A tryptophan sits on one strand of this target, within reach of a binder and bordered by both greasy and acidic neighbors. The target is a DUF6881 domain-containing protein from Hyphomicrobiales, and the binder is a nanobody. No one has made or tested any binder described here: the structures and the effects on binding are all computed.

Target sequence: MALAVDYIKVGWKQNALDTPLLLYSELDDKRWEVRKVEVFPDGSLGYADRSTPEGTTFLSLEPLPTLLQIALMPEFDAVAITKDEFETIWLKATVRTSEA

Starting nanobody sequence: QVQLQESGGGLVQAGGSLRLSCAASGGTVSDLIMGWFRQAPGKEREFVAASGGSSGAAYYADSVRGRFTISRDNAKNTVYLEMNSLKPEDTAVYYCAATGNVLFPGYYESGYDFWGQGTQVTVSS

Computed backbone of the complex, before any changes:
């Protein structure tokens, strides 16, 4: 039996313009990122998946910590989200890239 | 506190090779995301390569993919950047960087907590 796929949204509390404000992640049963969307301060979106290392960003180099573990990191806010919420931002990121 | 010291820079002719080393102390490279950045004169510092601590996965900037290799020697607590087929445009100060934060993809310089002093690489034509 396969484990459930998790969806999370992480807010990164910092003021650097070259880093994302929000990271949306789709995780497999071992917490490896399957898809990711990054939202930057200027409103631009980066994305990545396993089939496209040439996306506008990179998937995590490590499995992601649990939400409880992330809650211990003062620079981040993290919440579980629904698949529908992830799909919405994913479509926004990938449709805009295809228009370019 | 993690401290990083780069070495191995120098002058090399185009087409040549160099291996840069980044020795870490105060932390264990296998627990860290390790990255290499470079800054050419008059340019912004740019991403070169990054490696995960436990996975061995690596990402490379397009300009160096196929020519540069990031690797680790955990016994020596050291990360390497092997640079082959060097070009004059590879001339830069090369910086080693590290973070324990696995949530970020490893190519944003603002996400790295620890930095070395840099080592100069000069590629003559």
């Amino acid at each position: 039996m396969a484990l459930a796929v998790d969806y999370i949204k992480v807010g990164w509390k910092q003021n650097a313009l070259d880093t994302p404000l929000l990271l949306y992640s789709e995780l497999d049963d071992k917490r490896w990122e399957v898809r990711k969307v990054e939202v930057f301060p200027d409103g631009s979106l980066g994305y990545a998946d396993r089939s496209t290392p040439e996306g506008t960003t990179f998937l995590s180099l490590e499995p992601l910590p649990t939400l409880l573990q992330i809650a211990l990191m003062p620079e981040f806010d993290a919440v579980a989200i629904t698949k529908d919420e992830f799909e919405t931002i994913w479509l926004k990121a990938t449709v805009r890239t295809s228009e370019a | 506190q993690v401290q990083l010291q780069e070495s191995g820079g120098g002058l090399v002719q185009a087409g040549g090779s160099l291996r840069l080393s980044c020795a870490a102390s105060g932390g264990t490279v296998s627990d860290l995301i390790m990255g290499w950045f470079r800054q050419a004169p008059g340019k912004e510092r740019e991403f070169v390569a990054a490696s995960g601590g436990s996975s061995g996965a690596a990402y490379y900037a397009d300009s160096v993919r196929g020519r540069f290799t990031i690797s680790r020697d955990n016994a020596k607590n050291t990360v390497y950047l092997e640079m082959n087929s060097l070009k004059p445009e590879d001339t830069a100060v090369y910086y080693c960087a590290a973070t324990g934060n696995v949530l970020f993809p490893g190519y944003y310089e603002s996400g790295y907590d620890f930095w070395g002093q840099g080592t100069q690489v000069t590629v003559s034509s």

Numbering runs sequentially along each chain. The tryptophan is the target's W12, and in the starting model the binder's F104, in CDR3, packs against it. Close by, the binder's Y108 nestles among the target's D18, T19, P20, E38 and F40 and hydrogen-bonds to E38. L103 reaches a greasy patch of L64, P65, I70 and F76. CDR2 covers the target's loop from F58 to E62, with Y59 on the hydrophobic residues and S54 on the acidic E62. Each design below changes the incumbent, the best design so far.

### Design 1: position 52

Problem: Binder residue G52, in CDR2, only grazes the target's L61 and E62. In what direction, if any, would G to H at position 52 move binding to the target?

Solution: No direction; predicted binding stays put, and the incumbent remains. H52 now packs on E62, and R65 gains a salt bridge with E54. Meanwhile S55 loses its hydrogen bond to L61's backbone, and V102 lets go of E62. The gains and losses may roughly cancel.

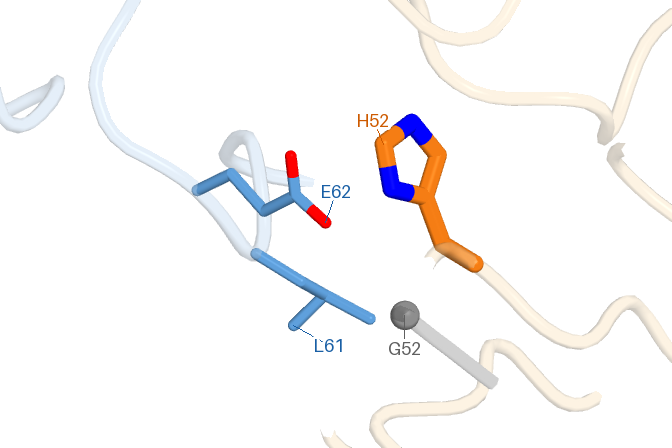
Design 1, G to H at position 52, with the old side chain in gray, the new one in orange and the target's L61 and E62 in blue. Each close-up shows one of several predicted models, with close polar atoms joined by dashes; the text follows the consensus of the predictions, so the two can differ.

### Design 2: positions 51 and 54

Problem: In CDR2 of the binder, S51 brushes L61, while S54 hydrogen-bonds to E62 through both its backbone and its side chain. Does the variant with S to G at 51 and S to A at 54 weaken or strengthen the association with the target?

Solution: It weakens it, by prediction, and the incumbent stays. The model can't place either new residue confidently, so there are no new contacts to read. Alanine lacks serine's polar group, which may matter beside a charged glutamate, but the two substitutions come together and the blame can't be divided.

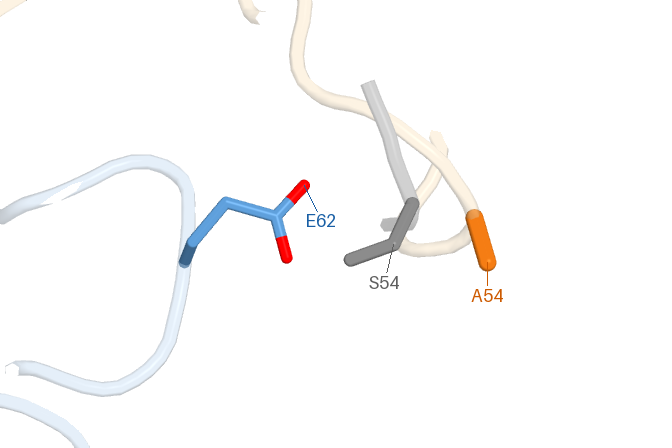
Design 2, showing S to A at position 54 beside the target's E62.

### Design 3: position 53

Problem: Binder residue G53 gives E62 a hydrogen bond from its backbone. Tell me whether G to I at position 53 affects how the binder binds the target.

Solution: It doesn't appear to; the predicted binding is about the same, and the incumbent stays. I53 keeps the backbone bond and lays its side chain on E62. A greasy side chain probably gains little from an acidic one. Elsewhere P105 picks up L23, while S55 drops its bond to L61's backbone.

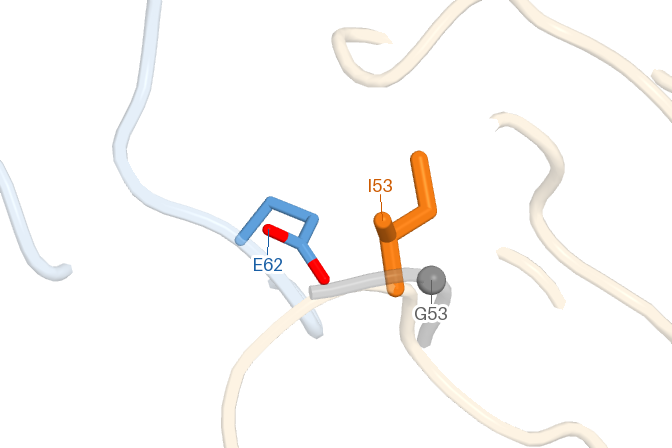
Design 3, G to I at position 53, with the target's E62.

### Design 4: position 59, leucine

Problem: The binder's Y59 packs on the target's F58, L59 and L61, and its side chain hydrogen-bonds to L59's backbone. Were the binder to carry Y to L at position 59, how would it fare relative to the incumbent?

Solution: Likely on par with it, so the incumbent stays. L59 on the binder can't make the hydrogen bond, yet it still packs on F58 and L61. That retained greasy contact may be what holds the prediction level.

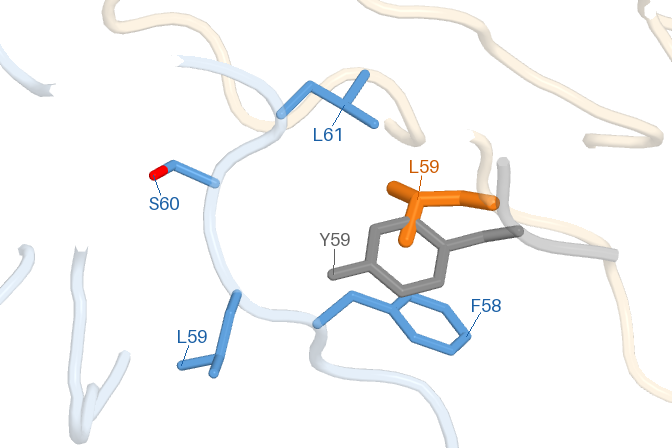
Design 4, Y to L at position 59, with the target's F58, L59, S60 and L61.

### Design 5: position 108, aspartate

Problem: The binder's Y108, in CDR3, has the pocket described above, with its hydrogen bond to E38. Does Y to D at position 108 make the binder–target association less stable?

Solution: Yes, the association is predicted to become far less stable, and the incumbent stays. The new residue has no confident placement. Aspartate gives up the aromatic ring and brings a negative charge toward a site that already holds D18 and E38, so repulsion is a likely contributor.

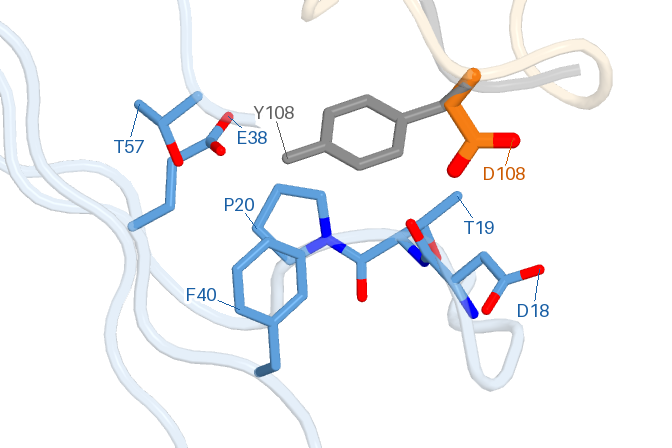
Design 5, Y to D at position 108, with the target's D18, T19, P20, E38, F40 and T57.

### Design 6: positions 50 and 102

Problem: The binder's A50, in CDR2, barely reaches L61, while V102, in CDR3, packs on E62 and P65. Do A to Y at 50 and V to P at 102, made together, strengthen or weaken the complex with the target?

Solution: They strengthen it, by prediction, and this design becomes the incumbent. Y50 now packs on L61, and P102 keeps both of its predecessor's contacts. F104 also gains E75, while Y108 loses D18. The larger aromatic surface on L61 is a plausible reason, though nothing here separates the two substitutions.

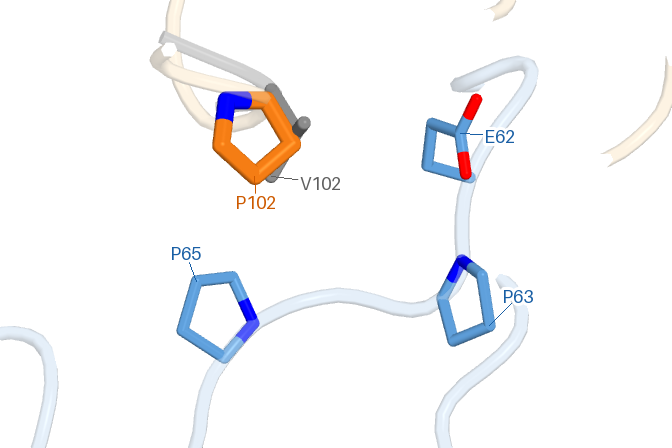
Design 6, showing V to P at position 102 with the target's E62, P63 and P65.

### Design 7: position 108, isoleucine

Problem: In the new incumbent, the binder's Y108 packs on T19, P20, E38 and F40 and hydrogen-bonds to E38. In what direction, if any, would Y to I at position 108 move binding?

Solution: Downward, by prediction, so the incumbent stays. I108 packs on W12, D18 and T19 instead, leaving P20, E38 and F40. Several other binder residues gain contacts, without rescuing the result. Isoleucine has no polar group to offer E38, which probably counts against it.

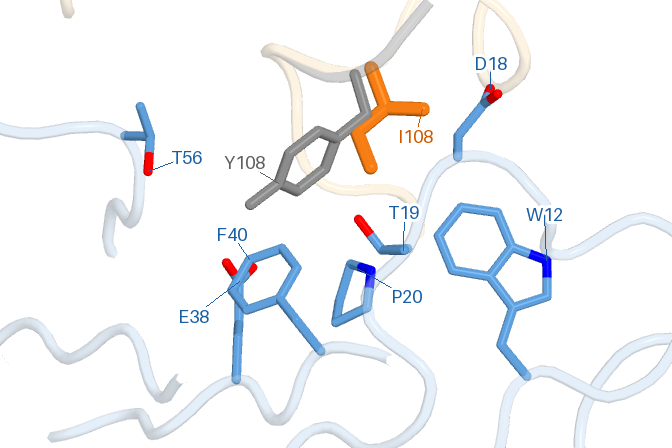
Design 7, Y to I at position 108, with the target's W12, D18, T19, P20, E38, F40 and T56.

### Design 8: positions 59 and 109

Problem: The binder's Y59 packs on F58 and L61 and hydrogen-bonds to L59's backbone; E109 has no steady contact. Does the variant with Y to F at 59 and E to Y at 109 weaken or strengthen the association?

Solution: It is predicted to weaken it, and the incumbent stays. F59 on the binder keeps only F58, losing L61 and the hydrogen bond. Y109 just skims D18, and P102 loses E62. The poorer hold at 59 may be involved, but the pair leaves that open.

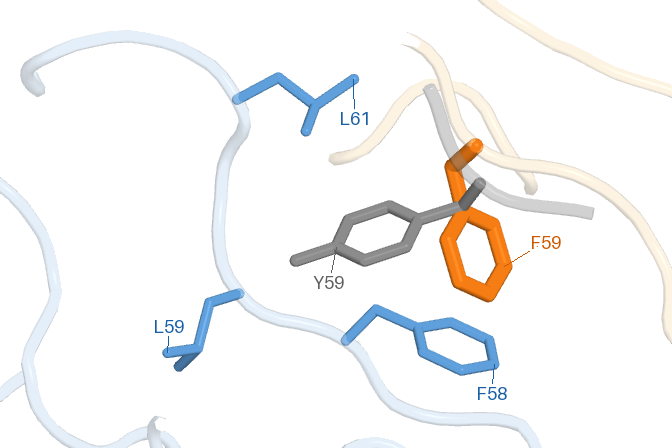
Design 8, showing Y to F at position 59 with the target's F58, L59 and L61.

### Design 9: position 102

Problem: The binder's P102 packs on the target's E62 and P65. Tell me whether P to T at position 102 affects how the binder binds.

Solution: It doesn't appear to; predicted binding is about the same, and the incumbent stays. T102 keeps E62 but loses P65, and F104 lets go of E75 and F76. The contacts alone would suggest a loss, so they don't explain the level result.

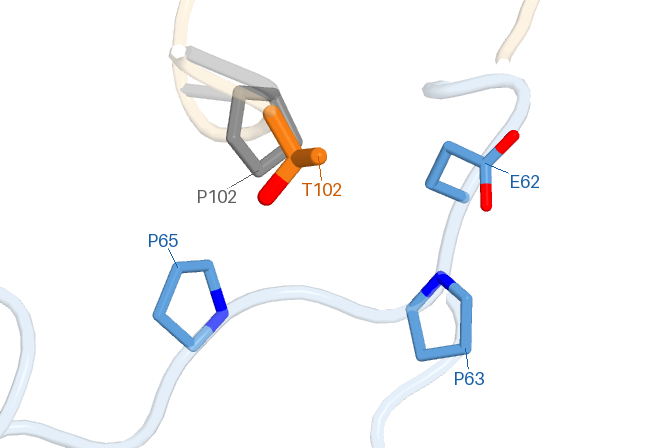
Design 9, P to T at position 102, with the target's E62, P63 and P65.

### Design 10: position 54, histidine

Problem: The binder's S54 still holds E62 by backbone and side chain alike. Were the binder to carry S to H at position 54, how would it fare relative to the incumbent?

Solution: Likely on par, so the incumbent stays. H54 keeps the backbone hydrogen bond to E62 and loses the side-chain one. Histidine is still polar, which may be enough beside an acidic residue.

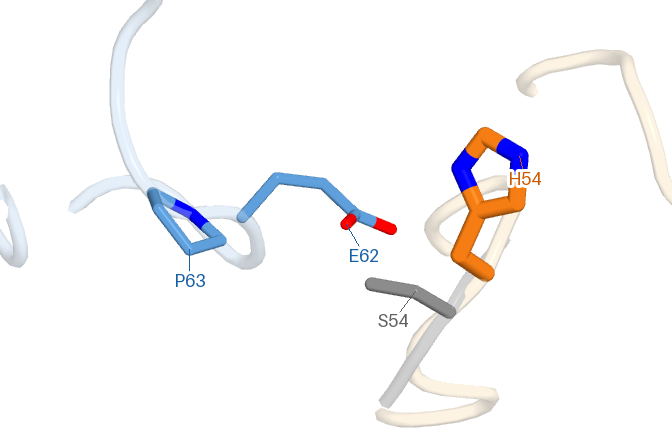
Design 10, S to H at position 54, with the target's E62 and P63.

### Design 11: positions 52 and 58

Problem: The binder's G52 grazes L61 and E62, and A58 grazes L61. Do G to A at 52 and A to D at 58, together, make the association less stable?

Solution: Yes, it is predicted to become far less stable; the incumbent stays. A52 actually packs on L61 and E62, and D58 still grazes L61. P102 loses E62 and F104 loses E75. A charge beside a leucine is a poor match, so D58 is a suspect, but the pair isn't separated.

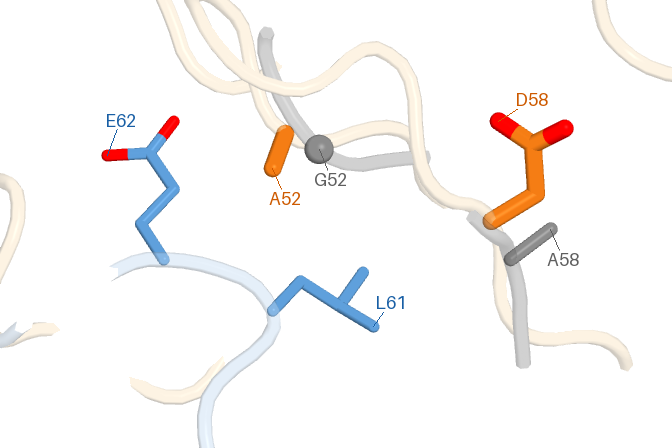
Design 11, G to A at position 52 and A to D at position 58, with the target's L61 and E62.

### Design 12: position 104, methionine

Problem: The binder's F104 packs on the target's W12, E75 and F76. Does F to M at position 104 strengthen or weaken the complex?

Solution: It strengthens it, by prediction, and becomes the incumbent. M104 keeps all three contacts. Around it, F47 packs on F58, D62 hydrogen-bonds to G55's backbone and L103 reaches M73. Methionine is greasy without being aromatic, which seems to suit this spot.

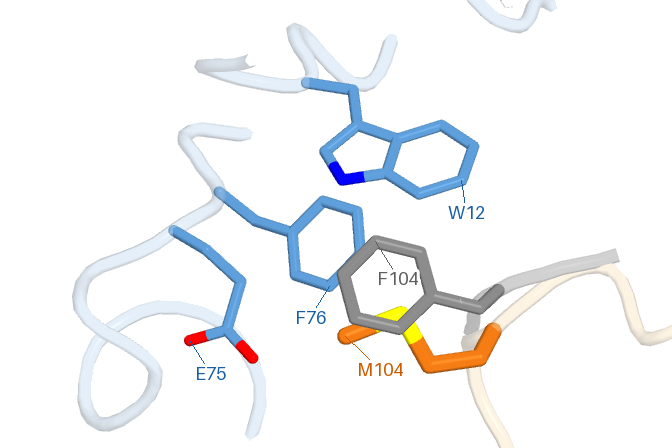
Design 12, F to M at position 104, with the target's W12, E75 and F76.

### Design 13: position 59, phenylalanine

Problem: In this incumbent the binder's Y59 packs on F58, L59 and L61 and hydrogen-bonds to L59's backbone. In what direction, if any, would Y to F at position 59, alone, move binding?

Solution: Downward, and by a large predicted margin; the incumbent stays. F59 holds only F58. Losing the hydroxyl can't be the whole story, since leucine lacks it too and came out level in an earlier background. Leucine kept L61, however, and phenylalanine doesn't, which may be the difference.

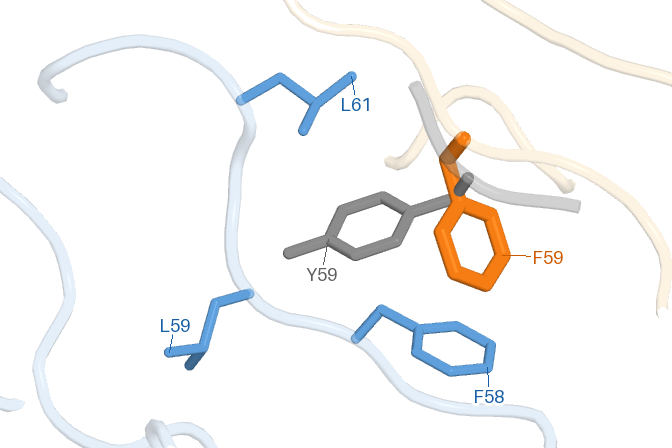
Design 13, Y to F at position 59, with the target's F58, L59 and L61.

### Design 14: position 55

Problem: The binder's S55 hydrogen-bonds through its side chain to L61's backbone. Does the S to N variant at position 55 weaken or strengthen the association?

Solution: It does neither, by prediction, and the incumbent stays. N55 loses the bond and only skims the target's W32 and L61. This hydrogen bond probably contributes little, as it also vanished in designs 1 and 3 without a clear cost.

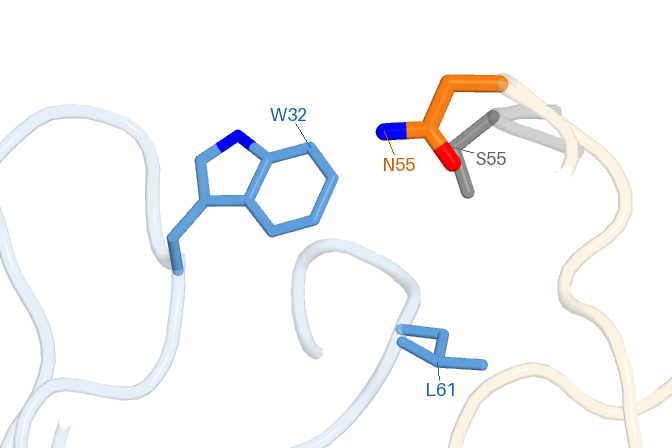
Design 14, S to N at position 55, with the target's W32 and L61.

### Design 15: position 104, valine

Problem: The binder's M104 packs on W12, E75 and F76. Tell me whether M to V at position 104 affects how the binder binds the target.

Solution: It seems to: predicted binding improves, and this becomes the incumbent. Yet V104 keeps only F76, and F47, D62 and S110 each lose a contact. The contacts don't explain the gain; a smaller greasy side chain may simply fit better.

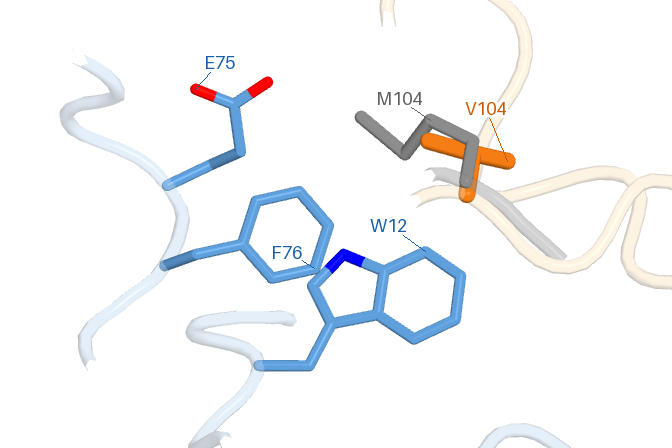
Design 15, M to V at position 104, with the target's W12, E75 and F76.

### Design 16: positions 101 and 108

Problem: The binder's N101 packs on M73 and hydrogen-bonds to E75, while Y108 packs on W12, T19, P20, E38 and F40 and hydrogen-bonds to E38. Were the binder to carry N to V at 101 and Y to L at 108, how would it fare?

Solution: Likely far worse than the incumbent, which stays. Neither new residue can be placed confidently. Both substitutions swap a polar group near a glutamate for a purely greasy one, a probable handicap, but their shares can't be told apart.

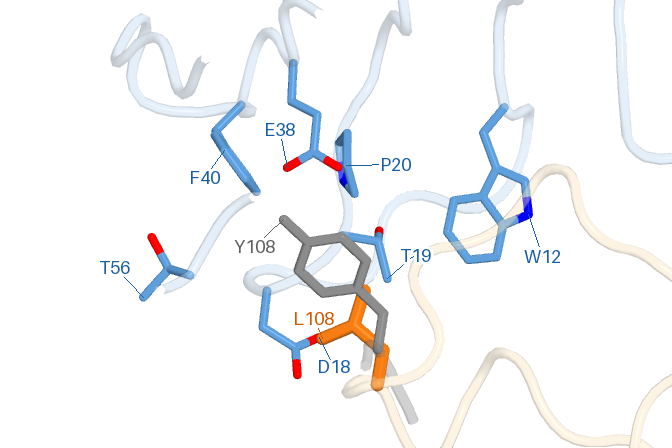
Design 16, showing Y to L at position 108 with the target's W12, D18, T19, P20, E38, F40 and T56.

### Design 17: position 50, arginine

Problem: The binder's Y50 packs on the target's L61. Does Y to R at position 50 make the association less stable?

Solution: Yes, far less stable by prediction, so the incumbent stays. R50 still touches L61, and R65 even gains a salt bridge with E54, but Y107 loses K36 and S110 loses T19. A charged side chain probably suits a leucine less well than an aromatic ring does.

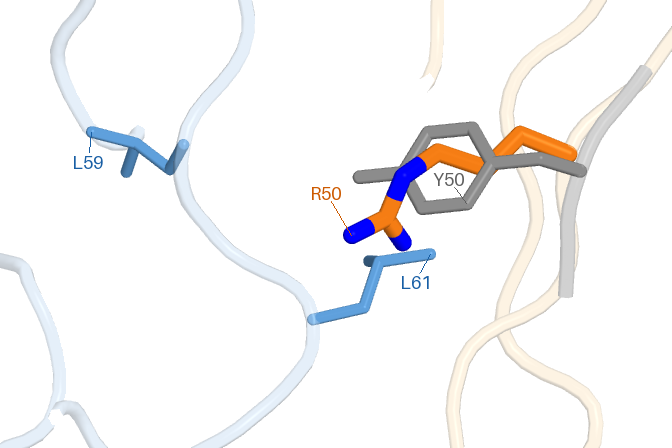
Design 17, Y to R at position 50, with the target's L59 and L61.

### Design 18: positions 52 and 103

Problem: The binder's G52 grazes L61 and E62; L103 packs on V10, L64, P65, I70 and F76. Do G to L at 52 and L to M at 103 strengthen or weaken the complex?

Solution: They are predicted to weaken it, and the incumbent stays. L52 packs on L61 and E62, but G53's backbone bond to E62 disappears and P102 leaves E62. M103 trades L64 for M73. A bulkier residue at 52 may disturb its neighbors, though the pair hides which substitution matters.

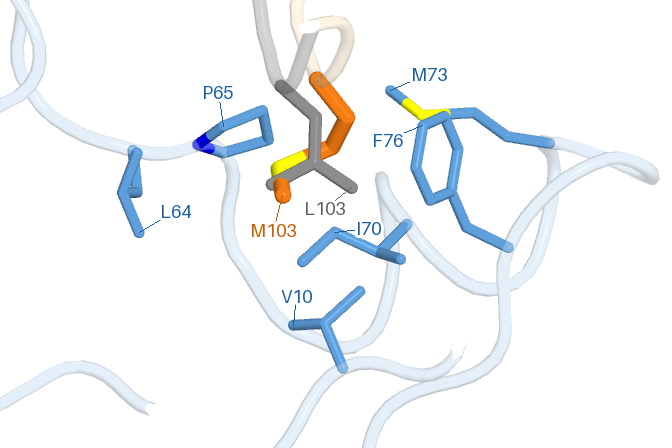
Design 18, showing L to M at position 103 with the target's V10, L64, P65, I70, M73 and F76.

### Design 19: position 101, glycine

Problem: The binder's N101 packs on M73 and hydrogen-bonds to E75. In what direction, if any, would N to G at position 101 move binding?

Solution: Downward, by a large predicted margin, and the incumbent stays. The variant has no confident placement. Glycine has no side chain with which to replace asparagine's contacts, which is the likeliest reason.

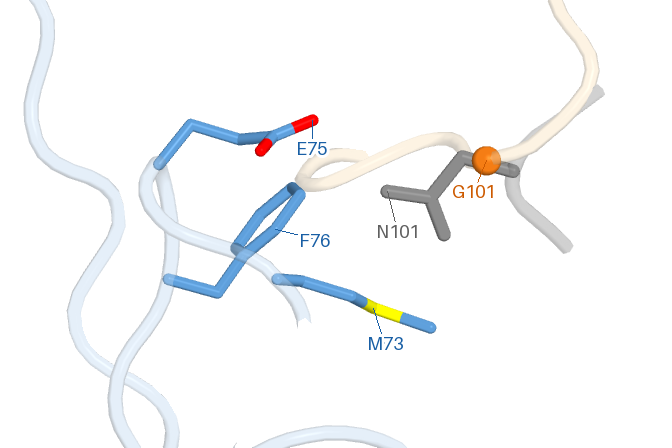
Design 19, N to G at position 101, laid onto the earlier design's pose with the target's M73, E75 and F76.

### The final design

The overall best is design 15, which carries Y50, P102 and V104 in place of the starting A50, V102 and F104. Its binding is predicted to be far better than the starting nanobody's.

Final nanobody sequence: QVQLQESGGGLVQAGGSLRLSCAASGGTVSDLIMGWFRQAPGKEREFVAYSGGSSGAAYYADSVRGRFTISRDNAKNTVYLEMNSLKPEDTAVYYCAATGNPLVPGYYESGYDFWGQGTQVTVSS

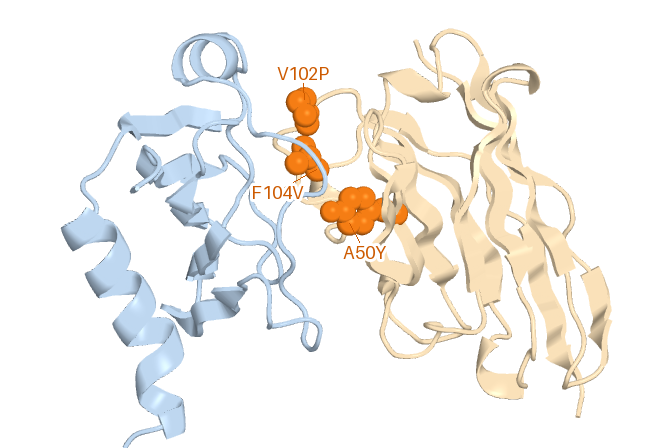
The whole final complex, with the target in pale blue, the binder in pale orange and the side chains that differ from the start as orange spheres.

### What this target wants from a binder

The predictions favor a tyrosine at binder position 108, with a ring for the target's P20 and F40 and a polar group for E38. Isoleucine does worse there and aspartate far worse. They also favor asparagine at 101, near M73 and E75; glycine is costly.

Over the target's F58–L61 stretch, tyrosine at 50 looks much better than arginine. At 59, tyrosine is the safe choice: leucine holds level in the starting background, while phenylalanine does badly in a later one. At 104, a greasy, non-aromatic side chain is favored, with valine ahead of methionine and methionine ahead of phenylalanine.

Other positions are forgiving. Histidine at 52 or 54, isoleucine at 53, asparagine at 55 and threonine at 102 all leave the prediction about level. Leucine at 103 fills the greasy patch and is worth keeping, though its one replacement was tested only alongside another change. Avoid adding acid near D18 and E38, and be wary of it at 58, where the evidence is also from a pair.